User: The target is an 8-oxo-dGTP diphosphatase from Clostridia: MAEYWDIYNKNFEKINKRVKRGDKLEDDEYHLVINAWIVNSKGEFLITQRVATKPHPLMWECTGGSAIEGDNPLDACVREIKEEVGLDIDVKTARHIGTTIRYYKNCPDILDVWLFKSDADISEITIQEEEVNDVMWADKKKILDLHYAGKFEANAFFGDVISKSEF

The starting binder is a nanobody: QVQLVESGGGLVQPGRSLRLSCAASGYPLRYLFVAWYRQAPGKQRELVASIDYRGSTDYADSVKGRFTISRDNGKNTVYLQMNSLKPEDTAVYYCNVRGQDYWGQGTQVTVSS

Here is the predicted structure of the unmutated complex.
């Protein structure tokens, strides 16, 4: 099943080009990747554990993934959240955390990081078992413990998200 | 993190027009929920007009039909066209994005006879 990526320039502007997922990008071409943090009223974050059979096995992370053709950043966040953890997140709670460029050889990307609010109970979570091994609401201390143990994927802006006292 | 700068305010007579500008840097405004607010002396800040990331607009009842919010993606700027200005429109006008905790200096609009 072929997915296509819209291509962006360094100023986060779509150019008139799309590429098949996995194809080589040129040096000044970027695809969009989102990270979608979800926090509840208790200050806990929804984190998921990767399955053992995929790259970065058993690592914990926030929801994320590549935007597909036609996505705006928030469209990609909503879709990835629904796919990975089964939640219909409210886009009106969205808060932009930060954006950066990652200069991976042959596949540069723009990482766009967002935060959402949800008080969904753990019983409302439906993980995508092909990709996700486990899920939990984790407070700041738990996430930092996982991070210091080398078990959390701490992408750009991790510190900004974890250090915030208000959402 | 997006940085926003308001401009275009001034002193005008009732019935005249002004266009306010909200210029952004650091992130594309077209992907954000952007709104104009205003605050008169001694009053709480109130929402005036908004444009969401899909382009849908909304307005406070007090300005419907007189004000128009619009976006120019090429200039990364959101505008507020204010027609048929009234003395009660006098305020400092701010633009901001949903979820941002800080505010710029705003731009003063004064409508006086």
């Amino acid at each position: 099943m072929a997915e296509y990526w819209d291509i962006y320039n360094k100023n986060f502007e779509k150019i008139n080009k799309r590429v098949k997922r996995g194809d080589k990008l040129e040096d000044d071409e970027y695809h969009l990747v989102i990270n979608a943090w979800i926090v509840n009223s208790k200050g806990e974050f929804l984190i998921t554990q990767r399955v053992a059979t995929k790259p970065h096995p058993l690592m914990w992370e926030c929801t994320g993934g590549s935007a597909i053709e036609g996505d705006n950043p928030l469209d990609a966040c909503v879709r990835e959240i629904k796919e990975e953890v089964g939640l219909d997140i409210d886009v009106k709670t969205a808060r932009h955390i930060g954006t950066t460029i990652r200069y991976y050889k042959n596949c540069p990307d723009i990482l766009d990081v967002w935060l959402f609010k949800s008080d969904a109970d753990i019983s409302e979570i439906t993980i995508q078992e092909e990709e996700v091994n486990d899920v939990m609401w984790a407070d700041k201390k738990k996430i930092l413990d996982l991070h210091y143990a080398g078990k959390f994927e701490a992408n750009a802006f991790f510190g900004d998200v974890i250090s915030k006292s208000e959402f | 993190q997006v940085q926003l700068v308001e401009s275009g305010g001034g002193l005008v007579q009732p019935g005249r027009s002004l266009r306010l500008s909200c210029a952004a840097s650091g992130y594309p405004l077209r992907y954000l929920f952007v709104a104009w607010y205003r605050q008169a002396p001694g009053k709480q800040r109130e929402l005036v007009a908004s444009i969401d990331y899909r382009g849908s607009t909304d307005y406070a009842d007090s300005v419907k039909g007189r004000f128009t919010i619009s976006r120019d993606n090429g200039k990364n700027t959101v505008y507020l066209q204010m027609n048929s200005l009234k003395p009660e429109d006098t305020a400092v006008y701010y633009c901001n994005v949903r979820g941002q905790d800080y505010w710029g200096q705003g731009t003063q609009v004064t409508v006086s006879s």

Where does it sit?

Reply: The site spans target loop residues Tyr8, Phe12, Asn72 and Ala94, helical Pro73 to Asp75 and Val91 to Thr93, and strand residues Leu32, Arg95, His96, Thr99, Asp112 and Trp114. Every structure and outcome here is computed, and none is measured. Numbering runs sequentially along each chain, without an antibody scheme.

User: Binder Tyr27, in CDR1, rests against target Phe12, His96, Thr99, Asp112 and Trp114, and hydrogen-bonds to Asp112. Does p.Tyr27Ala favour complex formation?

Reply: It is predicted to disfavour it strongly, leaving no reliable pose. Alanine has neither ring nor hydroxyl, so it probably removes an anchor.

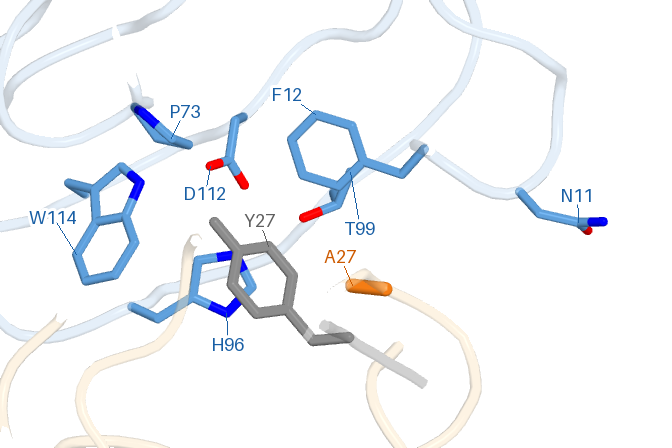
The replacement p.Tyr27Ala near target Phe12, His96 and Asp112, with the old side chain gray, the new one orange and target residues blue. Only one of the repeated predictions is pictured each time, with dashes for its possible hydrogen bonds; the discussion ignores those that don't recur across predictions.

User: Binder Arg30 bonds to target Phe12's backbone, Tyr31 touches target Phe12, Asn72 and Pro73, Leu32 meets target Trp114, and Tyr53 meets target Leu74. Would p.Arg30Lys, p.Tyr31Leu, p.Leu32Ile and p.Tyr53Phe together improve on the start?

Reply: No, a large predicted setback, with no dependable placement. Even similar side chains differ in shape and hydrogen bonding, but no single replacement can be blamed.

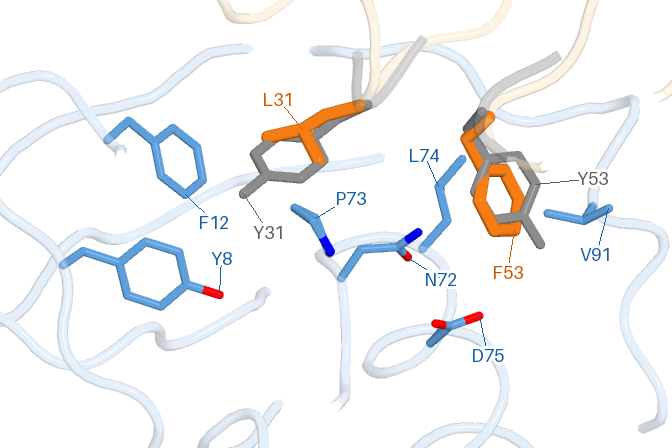
The replacements p.Tyr31Leu and p.Tyr53Phe near target Phe12, Pro73 and Leu74.

User: In CDR3, binder Arg98 lies against target Lys92, and Asp101 forms a salt bridge with target Arg95. Does combining p.Arg98Ser and p.Asp101Trp with p.Tyr27Phe and p.Tyr53Phe weaken binding?

Reply: Yes, the prediction is much weaker, and the pose uncertain. Losing the salt bridge and Tyr27's hydroxyl could both contribute.

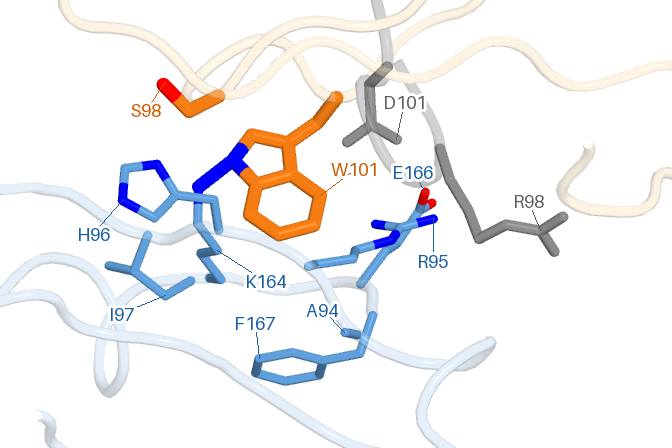
The replacements p.Asp101Trp and p.Arg98Ser near target Ala94, Arg95 and His96.

User: I only want mutants that improve binding. Does p.Tyr31Glu with p.Asp101Leu, changing the partners of target Phe12 and Arg95, qualify?

Reply: It doesn't; predicted binding falls sharply and no convincing complex emerges. A charge beside nonpolar rings and a hydrocarbon beside arginine both seem poor matches.

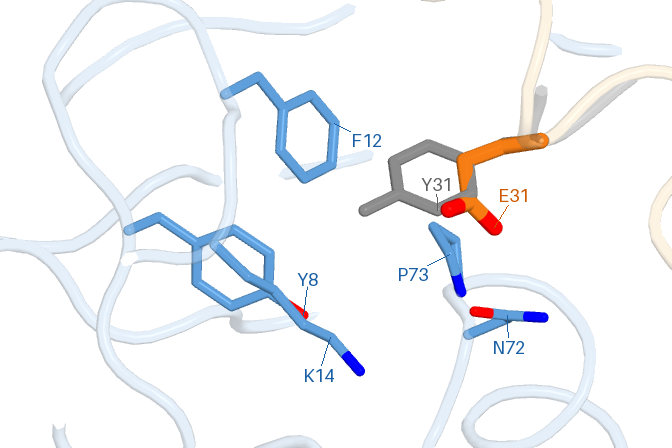
The replacement p.Tyr31Glu, overlaid on the starting pose, near target Phe12 and Pro73.

User: Binder Gly99 just grazes target Arg95. Is p.Gly99Asn likely to gain or lose affinity?

Reply: It is predicted to gain, and becomes the current lead. Asn99 hydrogen-bonds to the backbone of target Lys92, Thr93 and Ala94, and nestles against Ala94 and Arg95. Its amide, both donor and acceptor, probably suits this exposed backbone.

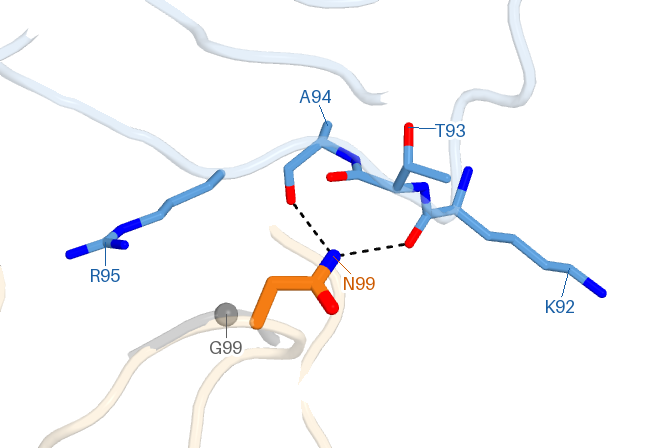
The replacement p.Gly99Asn beside target Lys92 to Arg95.

User: What is your verdict on p.Tyr27Asn with p.Leu32Phe, at the binder positions facing target Asp112 and Trp114?

Reply: A major predicted hindrance, without a trustworthy pose. Asparagine probably cannot fill the tyrosine's space, and phenylalanine may crowd Trp114.

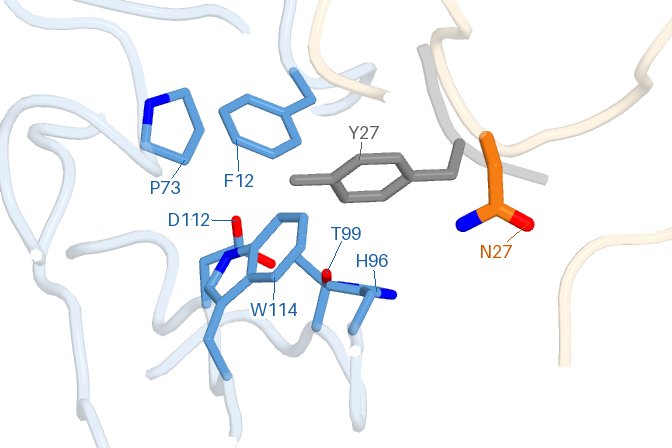
The replacement p.Tyr27Asn, overlaid on the lead's pose, near target Phe12 and Asp112.

User: In the current lead, Tyr53 of CDR2 contacts target Asn72, Leu74 and Val91 and hydrogen-bonds to Asp75. Is complex formation favoured by p.Tyr53Ala?

Reply: Predicted formation is about the same, so the lead stays. Ala53 only brushes Asn72, and binder Phe33 loses its packing on target Leu74 and Val91. Those contacts appear dispensable.

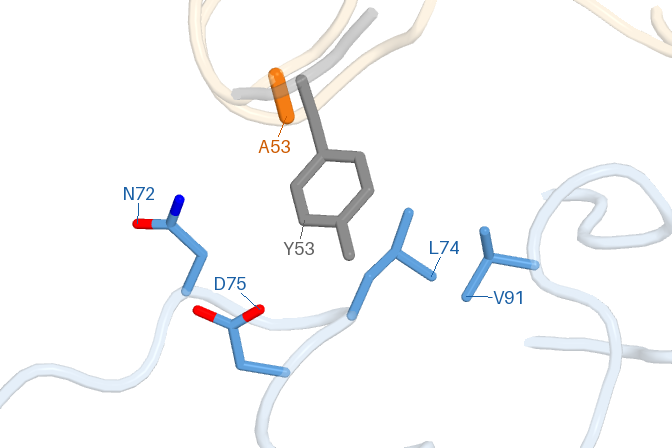
The replacement p.Tyr53Ala near target Asn72, Leu74 and Asp75.

User: Binder Arg98 leans on target Lys92. Would p.Arg98Asp improve on the current lead?

Reply: No, it is a large computed setback. Asp98 only skims target Ala94, Arg95, His96 and Trp114. An acid might seem suited to this basic patch, but it may be too short to reach Lys92 and costly to shield from water.

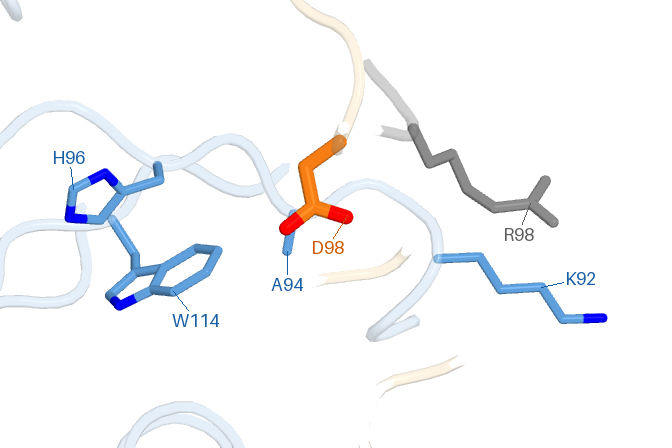
The replacement p.Arg98Asp near target Lys92, Ala94 and Trp114.

User: Binder Phe33 touches target Leu74, Val91 and Lys92, while Gln100 has no lasting contact. Does p.Phe33Ile with p.Gln100Asn weaken binding?

Reply: No, predicted binding is essentially unchanged, and neither is kept. Ile33 just reaches Val91, and Asn100 also lacks a partner. A ring at 33 seems optional.

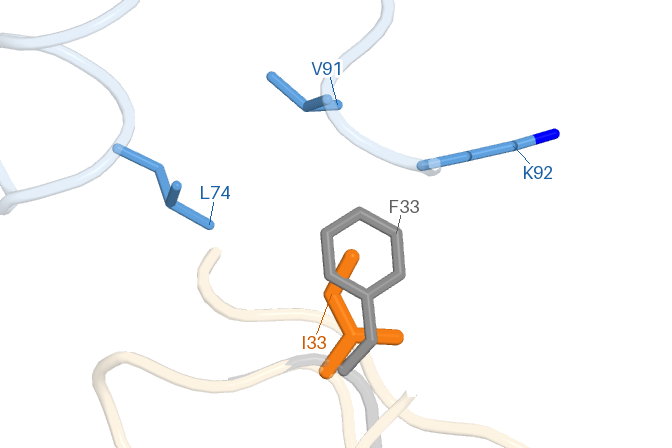
The replacement p.Phe33Ile near target Leu74, Val91 and Lys92.

User: Binder Arg30 now only grazes target Phe12 and Glu13, while Tyr31, Tyr53 and Arg98 sit as described. Does combining p.Arg30Ser, p.Tyr31Trp, p.Tyr53His and p.Arg98Tyr qualify as an improvement?

Reply: It does; predicted binding rises, and all four enter the current lead. Trp31 covers target Tyr8, Phe12, Leu32 and Pro73. His53 keeps target Asn72, Leu74 and the Asp75 bond, Tyr98 lightly touches target Lys92 and Ala94, and Ser30 has no steady partner. Binder Tyr27 gains a hydrogen bond to target His96 but leaves Trp114. The larger ring at 31 plausibly suits its nonpolar patch, though the credit cannot be divided.

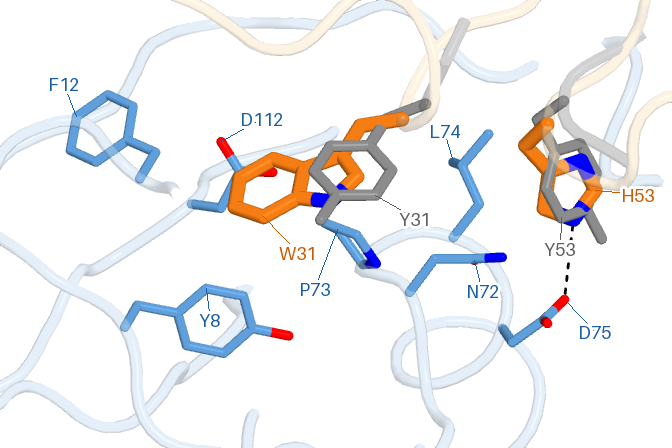
The replacements p.Tyr31Trp and p.Tyr53His near target Tyr8, Phe12 and Asp75.

User: Binder Phe33 and His53 both touch target Leu74. Should p.Phe33Leu with p.His53Thr gain or lose affinity?

Reply: The pair is expected to gain, and becomes the current lead. Leu33 rests on target Lys92, Thr53 hydrogen-bonds to target Asn72, and Tyr27's His96 bond disappears. Smaller side chains may let the loops settle better, but the contacts alone don't explain the gain.

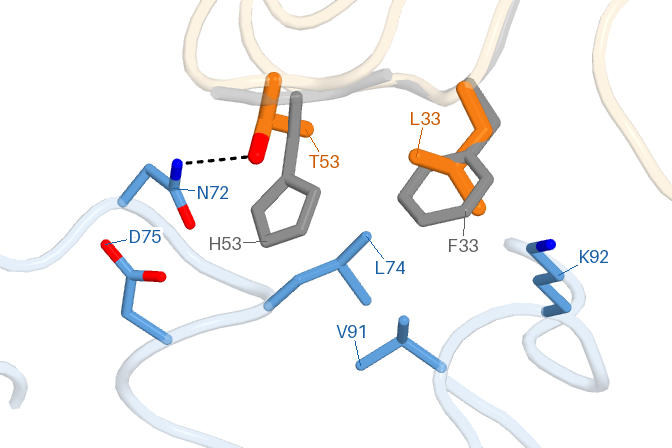
The replacements p.Phe33Leu and p.His53Thr near target Asn72, Leu74 and Lys92.

User: Binder Pro28 meets target Phe12, Leu32 meets Trp114, Asn99 holds the target backbone, and Asp101 pairs with Arg95. Do p.Pro28Ser, p.Leu32Ser, p.Asn99Asp and p.Asp101Leu help or hinder?

Reply: Together they are a severe predicted hindrance, with no credible pose. The serines offer little nonpolar surface, aspartate lacks the amide's donor, and leucine cannot form a salt bridge. Any of these could matter.

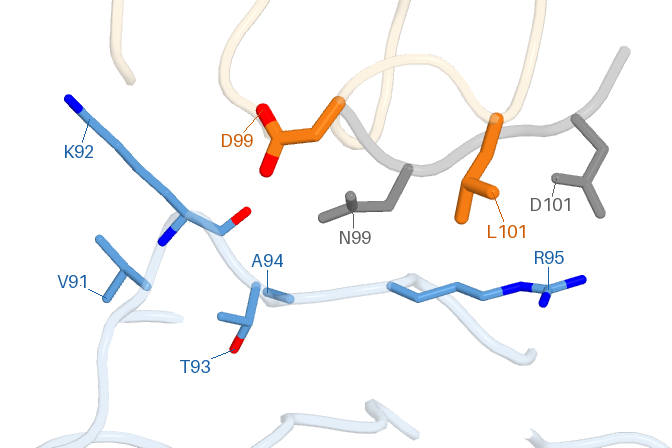
The replacements p.Asn99Asp and p.Asp101Leu, overlaid on the lead's pose, near target Lys92 to Arg95.

User: Binder Ser30 brushes target Asn72, Thr53 bonds to it, and Tyr98 now lies against target Lys92, beside Asn99. Do p.Ser30Arg, p.Thr53Tyr, p.Tyr98Asp and p.Asn99Phe favour the complex?

Reply: They strongly disfavour it in the prediction, and placement is uncertain. Arg30 and Tyr53 were present in earlier leads, so suspicion falls on the acid at 98 and the lost amide at 99.

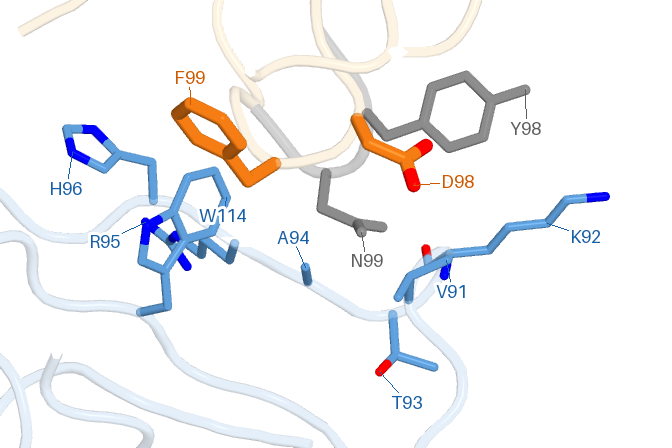
The replacements p.Asn99Phe and p.Tyr98Asp, overlaid on the lead's pose, near target Lys92 and Arg95.

User: Would p.Tyr27Asp, p.Leu32Lys, p.Thr53Ser and p.Tyr98Phe, facing target Asp112, Trp114, Asn72 and Lys92 respectively, improve on the current lead?

Reply: No, a large modelled setback, and no pose is reliable. Asp27 would put like charges together, and Lys32 would bring charge to a nonpolar contact. These seem likelier causes than the two milder replacements.

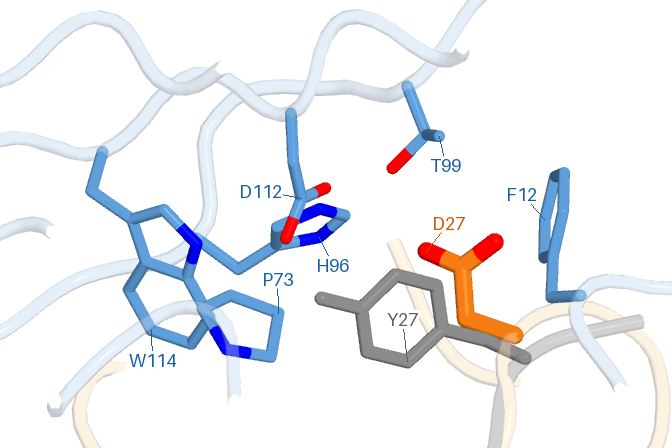
The replacement p.Tyr27Asp, overlaid on the lead's pose, near target His96 and Asp112.

User: Binder Leu33 and Tyr98 share target Lys92, while Asn99 and Asp101 hold the stretch through Arg95. Do p.Leu33Phe, p.Tyr98Met, p.Asn99Val and p.Asp101Ile weaken binding?

Reply: Yes, predicted binding is far weaker. Phe33 regains target Leu74 and Val91, but Met98 and Val99 scarcely reach target Ala94, and Ile101 has no stable partner. Nonpolar side chains apparently cannot stand in for CDR3's hydrogen bonds and salt bridge.

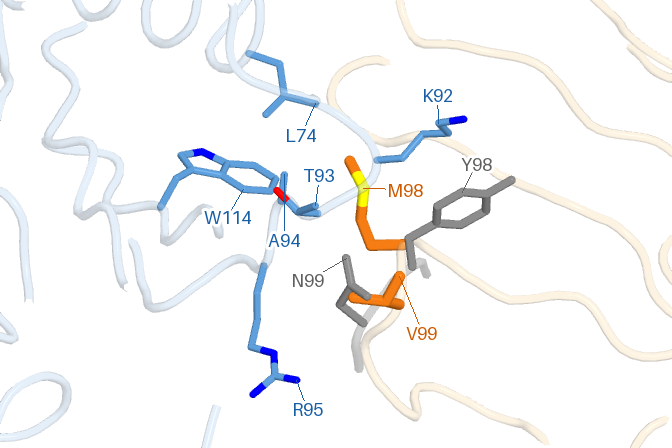
The replacements p.Asn99Val and p.Tyr98Met near target Lys92, Ala94 and Arg95.

User: Binder Trp31 covers target Tyr8, Phe12, Leu32 and Pro73, and Leu33 meets target Lys92. Does p.Trp31Phe with p.Leu33Ile qualify as an improvement?

Reply: It doesn't; predicted binding goes down. Phe31 touches target Phe12, Asn72 and Pro73 but misses Tyr8 and Leu32, and Ile33 shifts to target Val91. Isoleucine was tolerated earlier, so the smaller ring may be responsible, though it is not isolated.

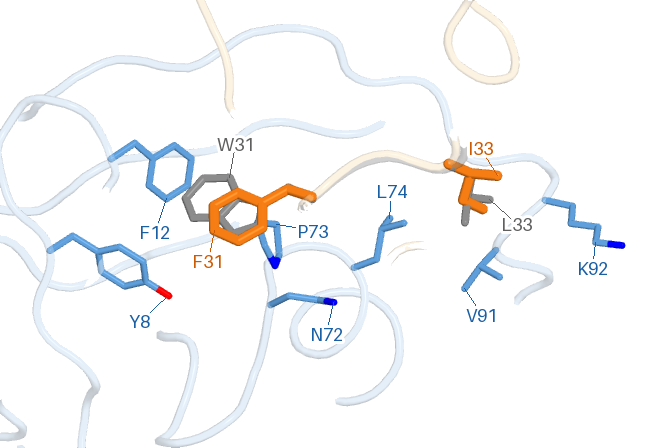
The replacements p.Trp31Phe and p.Leu33Ile near target Tyr8, Phe12 and Val91.

User: Which design is best overall?

Reply: The current lead, carrying p.Arg30Ser, p.Tyr31Trp, p.Phe33Leu, p.Tyr53Thr, p.Arg98Tyr and p.Gly99Asn. It has a confidently modelled interface and is predicted to bind far better than the start: QVQLVESGGGLVQPGRSLRLSCAASGYPLSWLLVAWYRQAPGKQRELVASIDTRGSTDYADSVKGRFTISRDNGKNTVYLQMNSLKPEDTAVYYCNVYNQDYWGQGTQVTVSS

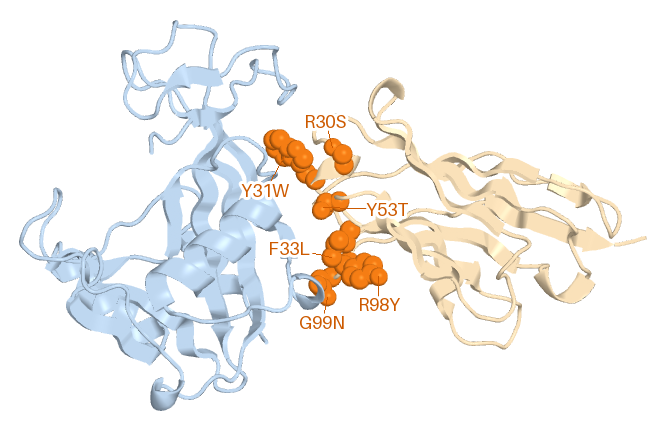
The final complex, with the target pale blue, the binder pale orange and side chains that differ from the start as orange spheres.

User: What does this target want from a binder?

Reply: In CDR1, the predictions favour Tyr27 bonded to target Asp112, a large aromatic at 31 over target Tyr8 and Phe12, and nonpolar Pro28 and Leu32 against target Phe12 and Trp114. In CDR3, they favour Asn99 on the target's Lys92 to Ala94 backbone, Asp101 opposite target Arg95, and tyrosine or arginine at 98 along target Lys92.

Positions 33 and 53 are more forgiving, with leucine and threonine the best pair seen. Binder Arg54 keeps its salt bridge to target Asp75 but is never varied.

The clearest things to avoid are stripping Tyr27's side chain and placing aspartate at 98. The predictions also disfavour charges at 27, 31 or 32 and nonpolar residues at 99 or 101, though that evidence comes only from mutants with several replacements.